Biochemist: The target is a bacterial thioesterase: MDKIINLNTFRHSIKVKVRFHEVDMMSVVNNAIYFTYFEDARVKYLQDLKAKYKLDEVMSNDSFFIMAHNEIDYLIPAQFDDDLIVHTKIEWIKNTSFGFKHIILNEKTGATIAIGGGVFVHIKLSTKEKQDLPESLIMAIQNFESEAQKI

The starting nanobody, numbered sequentially along its chain, is: DVQLVESGGGLVQPGGSLRLSCAASGFTVSSYMMGWFRQAPGKEREFIGAISPTKDIKYYAVSEKGRFTISRDNSKNTLYLQMNSLRPEDTAVYYCAARKDSGGFIDYEELFDYWGQGTLVTVSS

Structural biologist: All the structures and binding outcomes here are computed, and none has been measured.

Biochemist: The first round pairs S102T with G104A in the binder's CDR3. Should this variant bind worse than the start?

Structural biologist: Yes, it is predicted to bind worse, so both replacements are dropped. Each adds a methyl group, but neither design can be placed reliably on the target, and the two effects can't be separated.

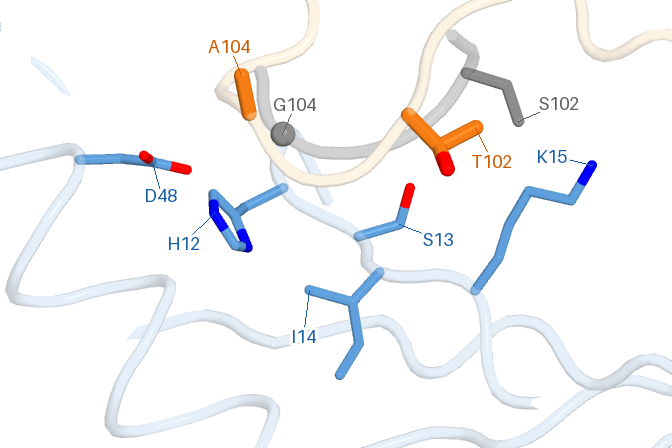
S102T and G104A near target His12, Ser13 and Ile14, with old side chains gray, new ones orange and target residues blue. Dashes in these pictures mark polar contacts in a single prediction; a bond that most other predictions lack is treated as absent in the text.

Biochemist: After I57L in CDR2, how well does the nanobody bind?

Structural biologist: Less well, by prediction, so Ile57 stays. Leucine only moves a side-chain branch, and with both binding modes uncertain, contacts offer no explanation.

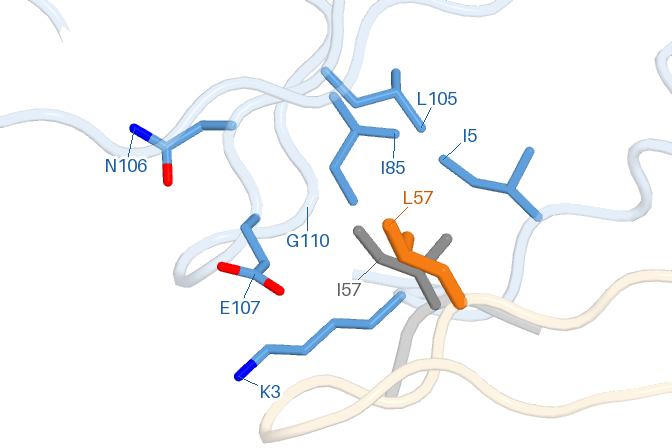
I57L near target Ile85, Leu105 and Gly110.

Biochemist: With I106R in CDR3, is binding tightened or loosened?

Structural biologist: Tightened, in the model. The binder now has a credible position, with Arg106 hydrogen bonding to the backbone of target Phe10. It also lies against target Arg11, and their backbones share a hydrogen bond. A long polar side chain seems to suit this loop's exposed backbone. This becomes the working design.

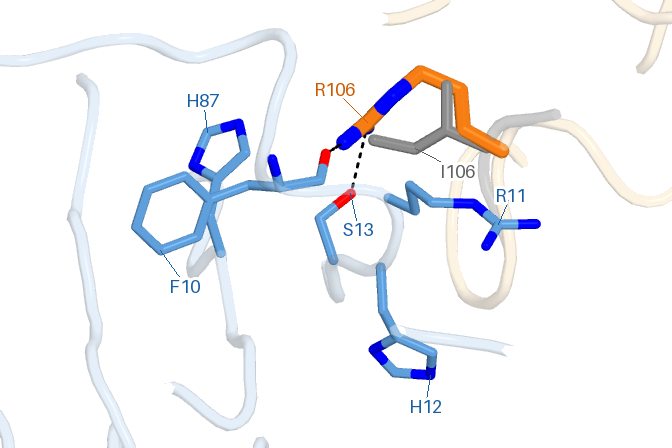
I106R beside target Phe10, Arg11 and Ser13.

Biochemist: Is Y59T in CDR2 a favourable replacement?

Structural biologist: No, it is predicted to be highly unfavourable. Tyr59 rests against target Leu7 and His87 and hydrogen bonds to the histidine. Threonine is probably too short to do the same, and the binder's placement becomes uncertain. Tyr59 stays.

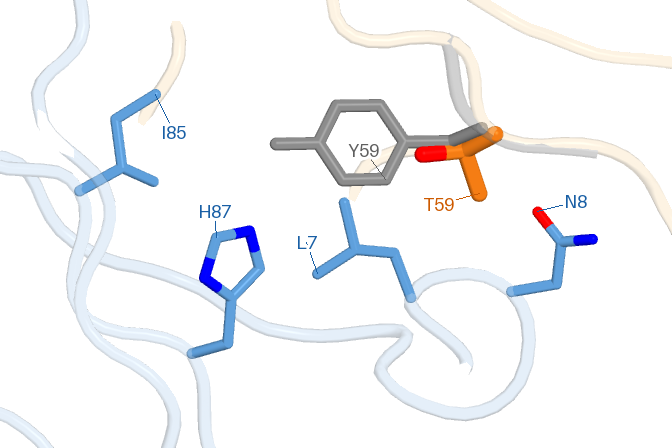
Y59T laid onto the earlier design's pose, near target Leu7 and His87.

Biochemist: Is R106V a gain, a loss or neutral for binding?

Structural biologist: A predicted loss, so Arg106 remains. The defined arrangement along target Phe10 and Arg11 disappears. Like the original isoleucine, valine has a branched, nonpolar side chain that cannot hydrogen bond, which may be why both fare worse.

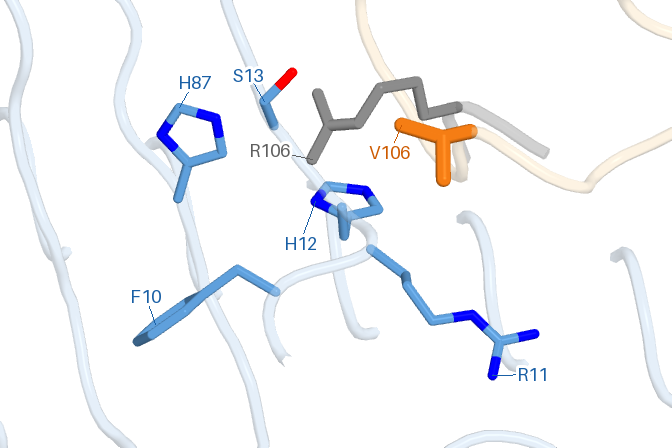
R106V near target Phe10, Arg11 and Ser13.

Biochemist: Does Y108E in CDR3 make a stronger binder?

Structural biologist: Yes, it is expected to be much stronger. Tyr108 only grazes target Lys52, whereas Glu108 forms a salt bridge with it. An acid plausibly suits that positive neighbour better than a bulky ring does. Glu108 joins the working design.

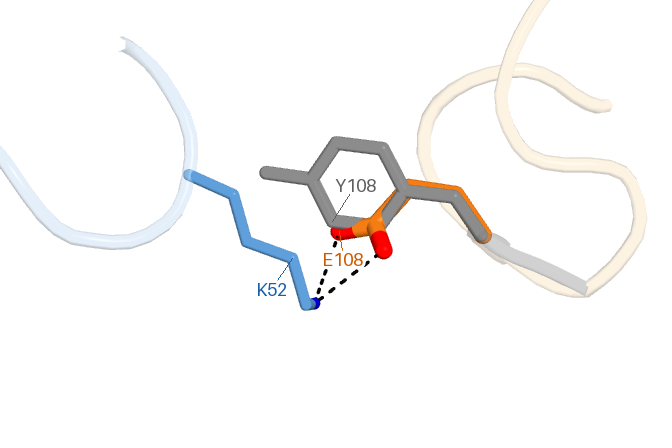
Y108E beside target Lys52.

Biochemist: Should D107A, next door, bind worse than the working design?

Structural biologist: Yes, far worse in the prediction. Asp107 forms a salt bridge with target Arg11. Alanine removes the charge and leaves no dependable binding mode, suggesting that this pair helps anchor CDR3. Asp107 is kept.

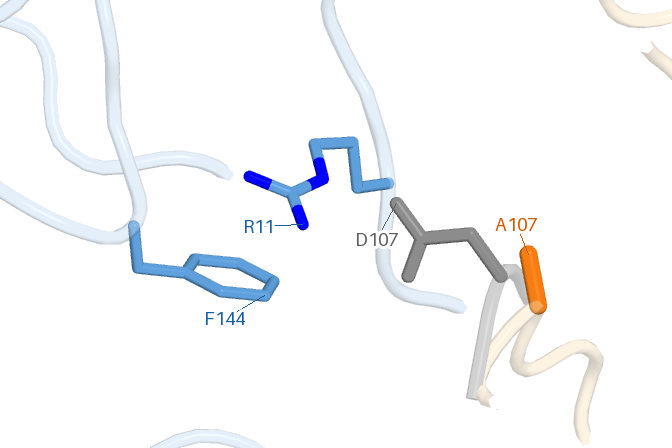
D107A laid onto the earlier design's pose, near target Arg11 and Phe144.

Biochemist: How well does it bind after F105Y, also in CDR3?

Structural biologist: Much less well, according to the model. Phe105 nestles among target His12, Tyr45, Asp48, Leu49, Lys52 and Phe144. Tyrosine adds hydrogen bonds to the backbones of Asp48 and Leu49, but loses the packing with Tyr45 and Leu49. Accommodating the hydroxyl probably spoils the ring's fit, so Phe105 stays.

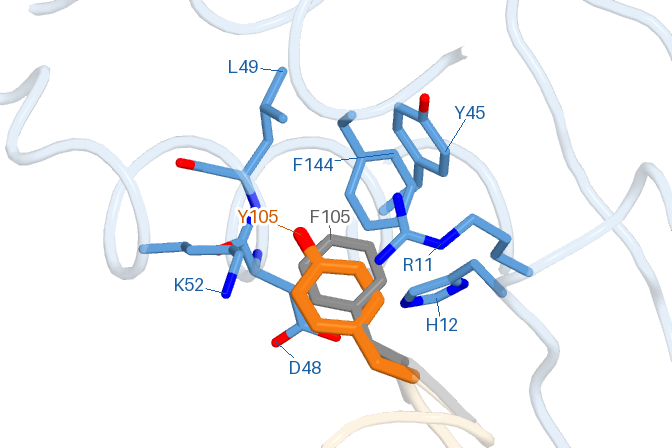
F105Y among target His12, Tyr45, Asp48, Leu49, Lys52 and Phe144.

Biochemist: Does G103T, in the same loop, tighten or loosen binding?

Structural biologist: It is predicted to tighten it. Gly103 merely brushes target Ser13, while threonine sits against target Ile14 and Lys44. Its small branched side chain may fill unused space and also restrain the loop. Thr103 is carried forward.

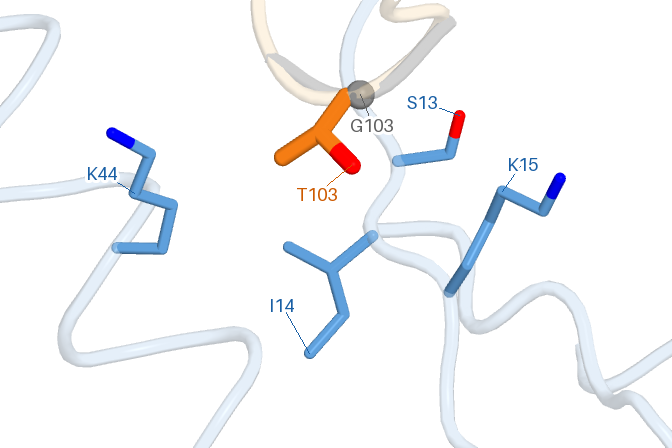
G103T near target Ser13, Ile14 and Lys44.

Biochemist: Is D56G in CDR2 favourable?

Structural biologist: It is computed to be neutral. Neither residue keeps a steady contact with the target, which may explain why the acid is dispensable. Binder Thr54 gains a hydrogen bond to the backbone of target Glu107, without evident benefit. The working design retains Asp56.

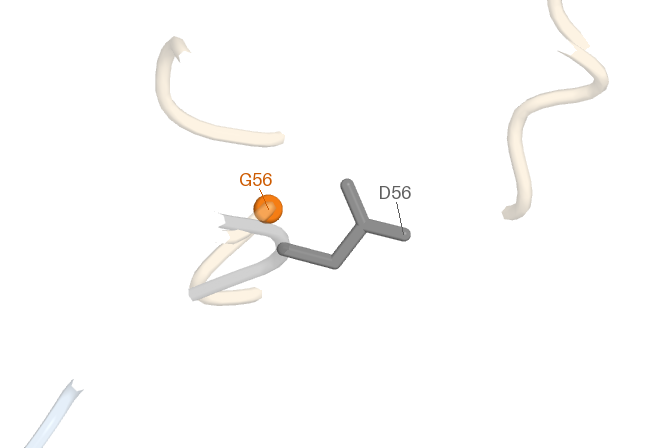
D56G, with no target residue close enough to draw.

Biochemist: How would you label I57W: gain, loss or neutral?

Structural biologist: A large predicted loss. Ile57 lies against target Leu105 and Gly110, and tryptophan additionally reaches Leu7, Ile85, Asn106 and Glu107. Elsewhere, though, binder Tyr59 loses its packing with target His87, binder Val62 leaves target Thr9, and binder Arg106 loses a hydrogen bond it now makes to target Ser13. The big ring appears to gain contact at the expense of the wider interface. Ile57 stays.

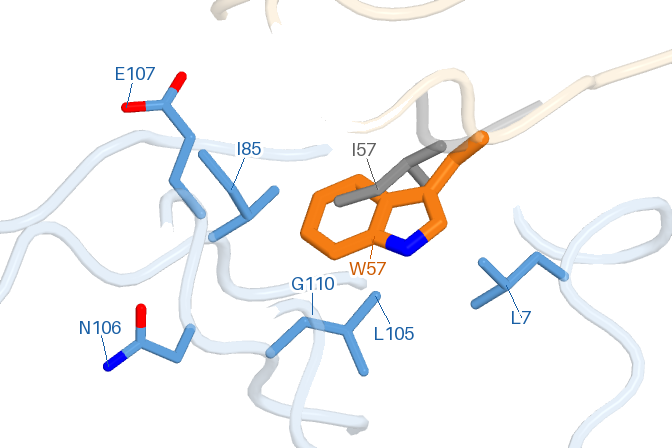
I57W among target Leu7, Ile85, Leu105 and Gly110.

Biochemist: This round tries Y59T on the current working design. Is that a stronger binder?

Structural biologist: No, it is modelled as far weaker. Tyrosine's contacts with target Leu7 and His87 vanish, and threonine meets target Arg11 as the binder shifts. CDR2 picks up other contacts, but its Lys55 leaves target Lys108 and Thr109, and its Ile57 leaves target Leu105. Tyr59 seems to help set the binder's orientation, and is kept.

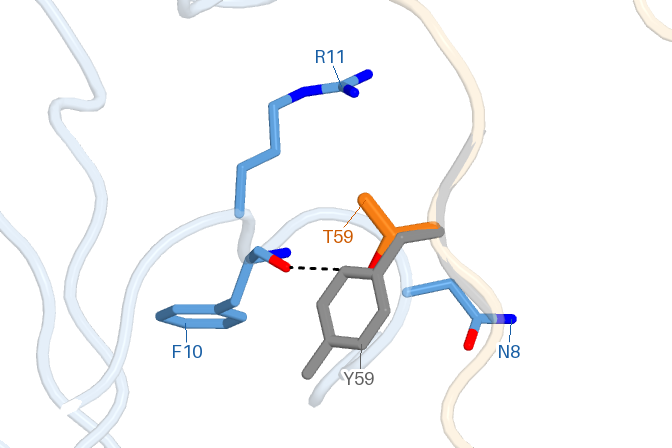
Y59T with the old binder laid onto the new pose, near target Asn8, Phe10 and Arg11.

Biochemist: And should R106V bind worse in this background?

Structural biologist: Yes, the prediction is far worse. Valine preserves the packing and backbone hydrogen bond with target Arg11, but loses the bonds to Phe10 and Ser13, while CDR2's contacts rearrange. Backbone pairing alone is apparently no substitute for arginine's polar reach, so Arg106 remains.

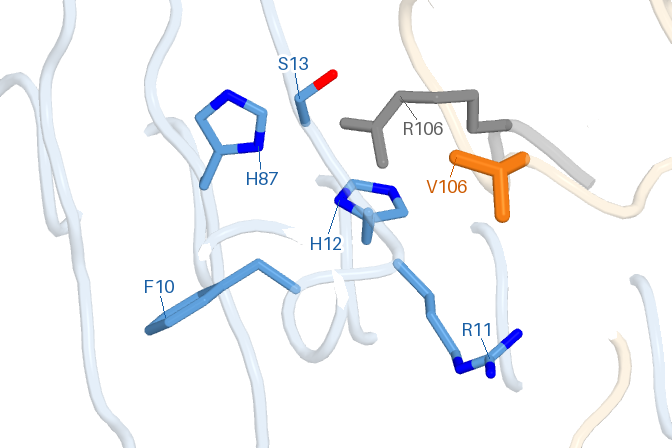
R106V beside target Phe10, Arg11 and Ser13.

Biochemist: After P53Y in CDR2, how well does it bind?

Structural biologist: About as well as before, by prediction. Pro53 hardly reaches target Glu107, while tyrosine leans against it. The extra contact brings no clear advantage, so Pro53 stays.

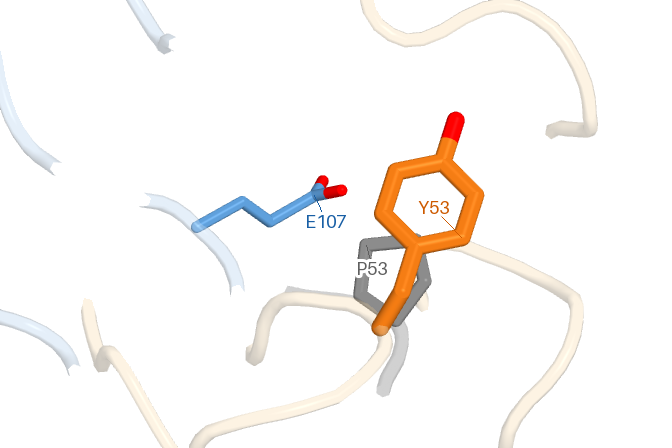
P53Y beside target Glu107.

Biochemist: With E108D and E109P together in CDR3, is binding tightened or loosened?

Structural biologist: Tightened, in the model, and both are kept. The contacts don't explain it: Glu108's salt bridge to target Lys52 is lost, Asp108 has no steady partner, and position 109 has none before or after. Proline might stiffen the loop while aspartate keeps a negative charge nearby, but neither can be credited alone.

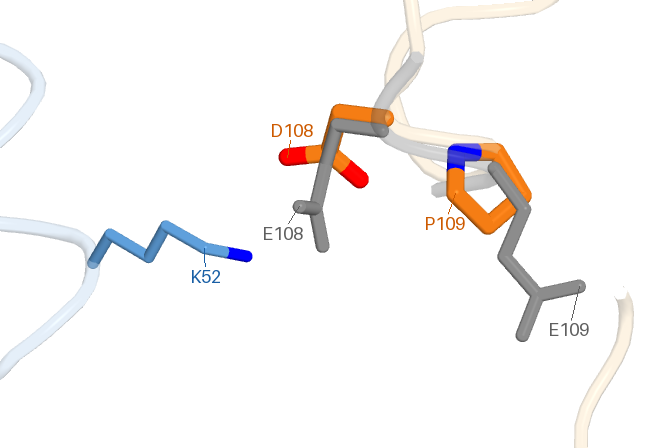
E108D and E109P near target Lys52.

Biochemist: Which design ranks highest overall?

Structural biologist: The one carrying G103T, I106R, Y108D and E109P. Its interface is confidently modelled, and it is predicted to bind far better than the start: DVQLVESGGGLVQPGGSLRLSCAASGFTVSSYMMGWFRQAPGKEREFIGAISPTKDIKYYAVSEKGRFTISRDNSKNTLYLQMNSLRPEDTAVYYCAARKDSTGFRDDPELFDYWGQGTLVTVSS

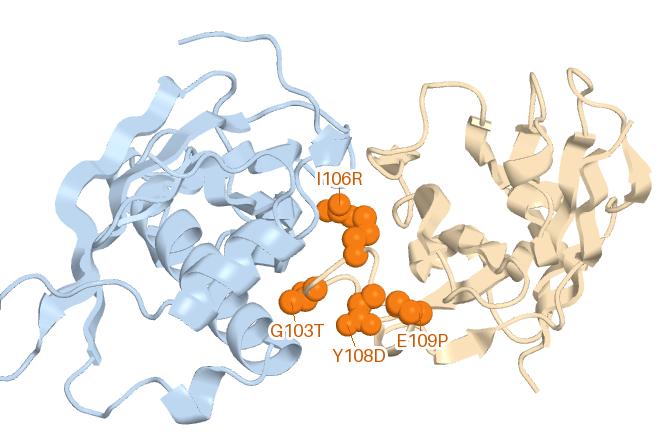
The final complex, with the target pale blue, the binder pale orange and side chains that differ from the start as orange spheres.

Biochemist: What does this target want from a binder?

Structural biologist: The predictions favour a CDR3 that pairs its backbone with the target, through Gly104 to target Ser13 and Arg106 to target Arg11. Its preferred side chains are a small threonine at 103 against Ile14 and Lys44, a plain phenyl ring at 105 beside Tyr45 and Leu49, a long hydrogen-bonding arginine at 106, and an acid at 107 facing Arg11. An acid also appears preferable to tyrosine at 108, although the top design, with Asp108 and Pro109, has no salt bridge there.

In CDR2, they favour isoleucine at 57 against target Leu105, and tyrosine's ring and hydroxyl at 59 against target Leu7 and His87. Binder Lys55 and framework residues Tyr60 and Val62 add contacts but are never varied. The predictions argue against shortening 59 or 106, neutralising 107, adding a hydroxyl at 105, or putting leucine or tryptophan at 57, even where the replacement makes new contacts.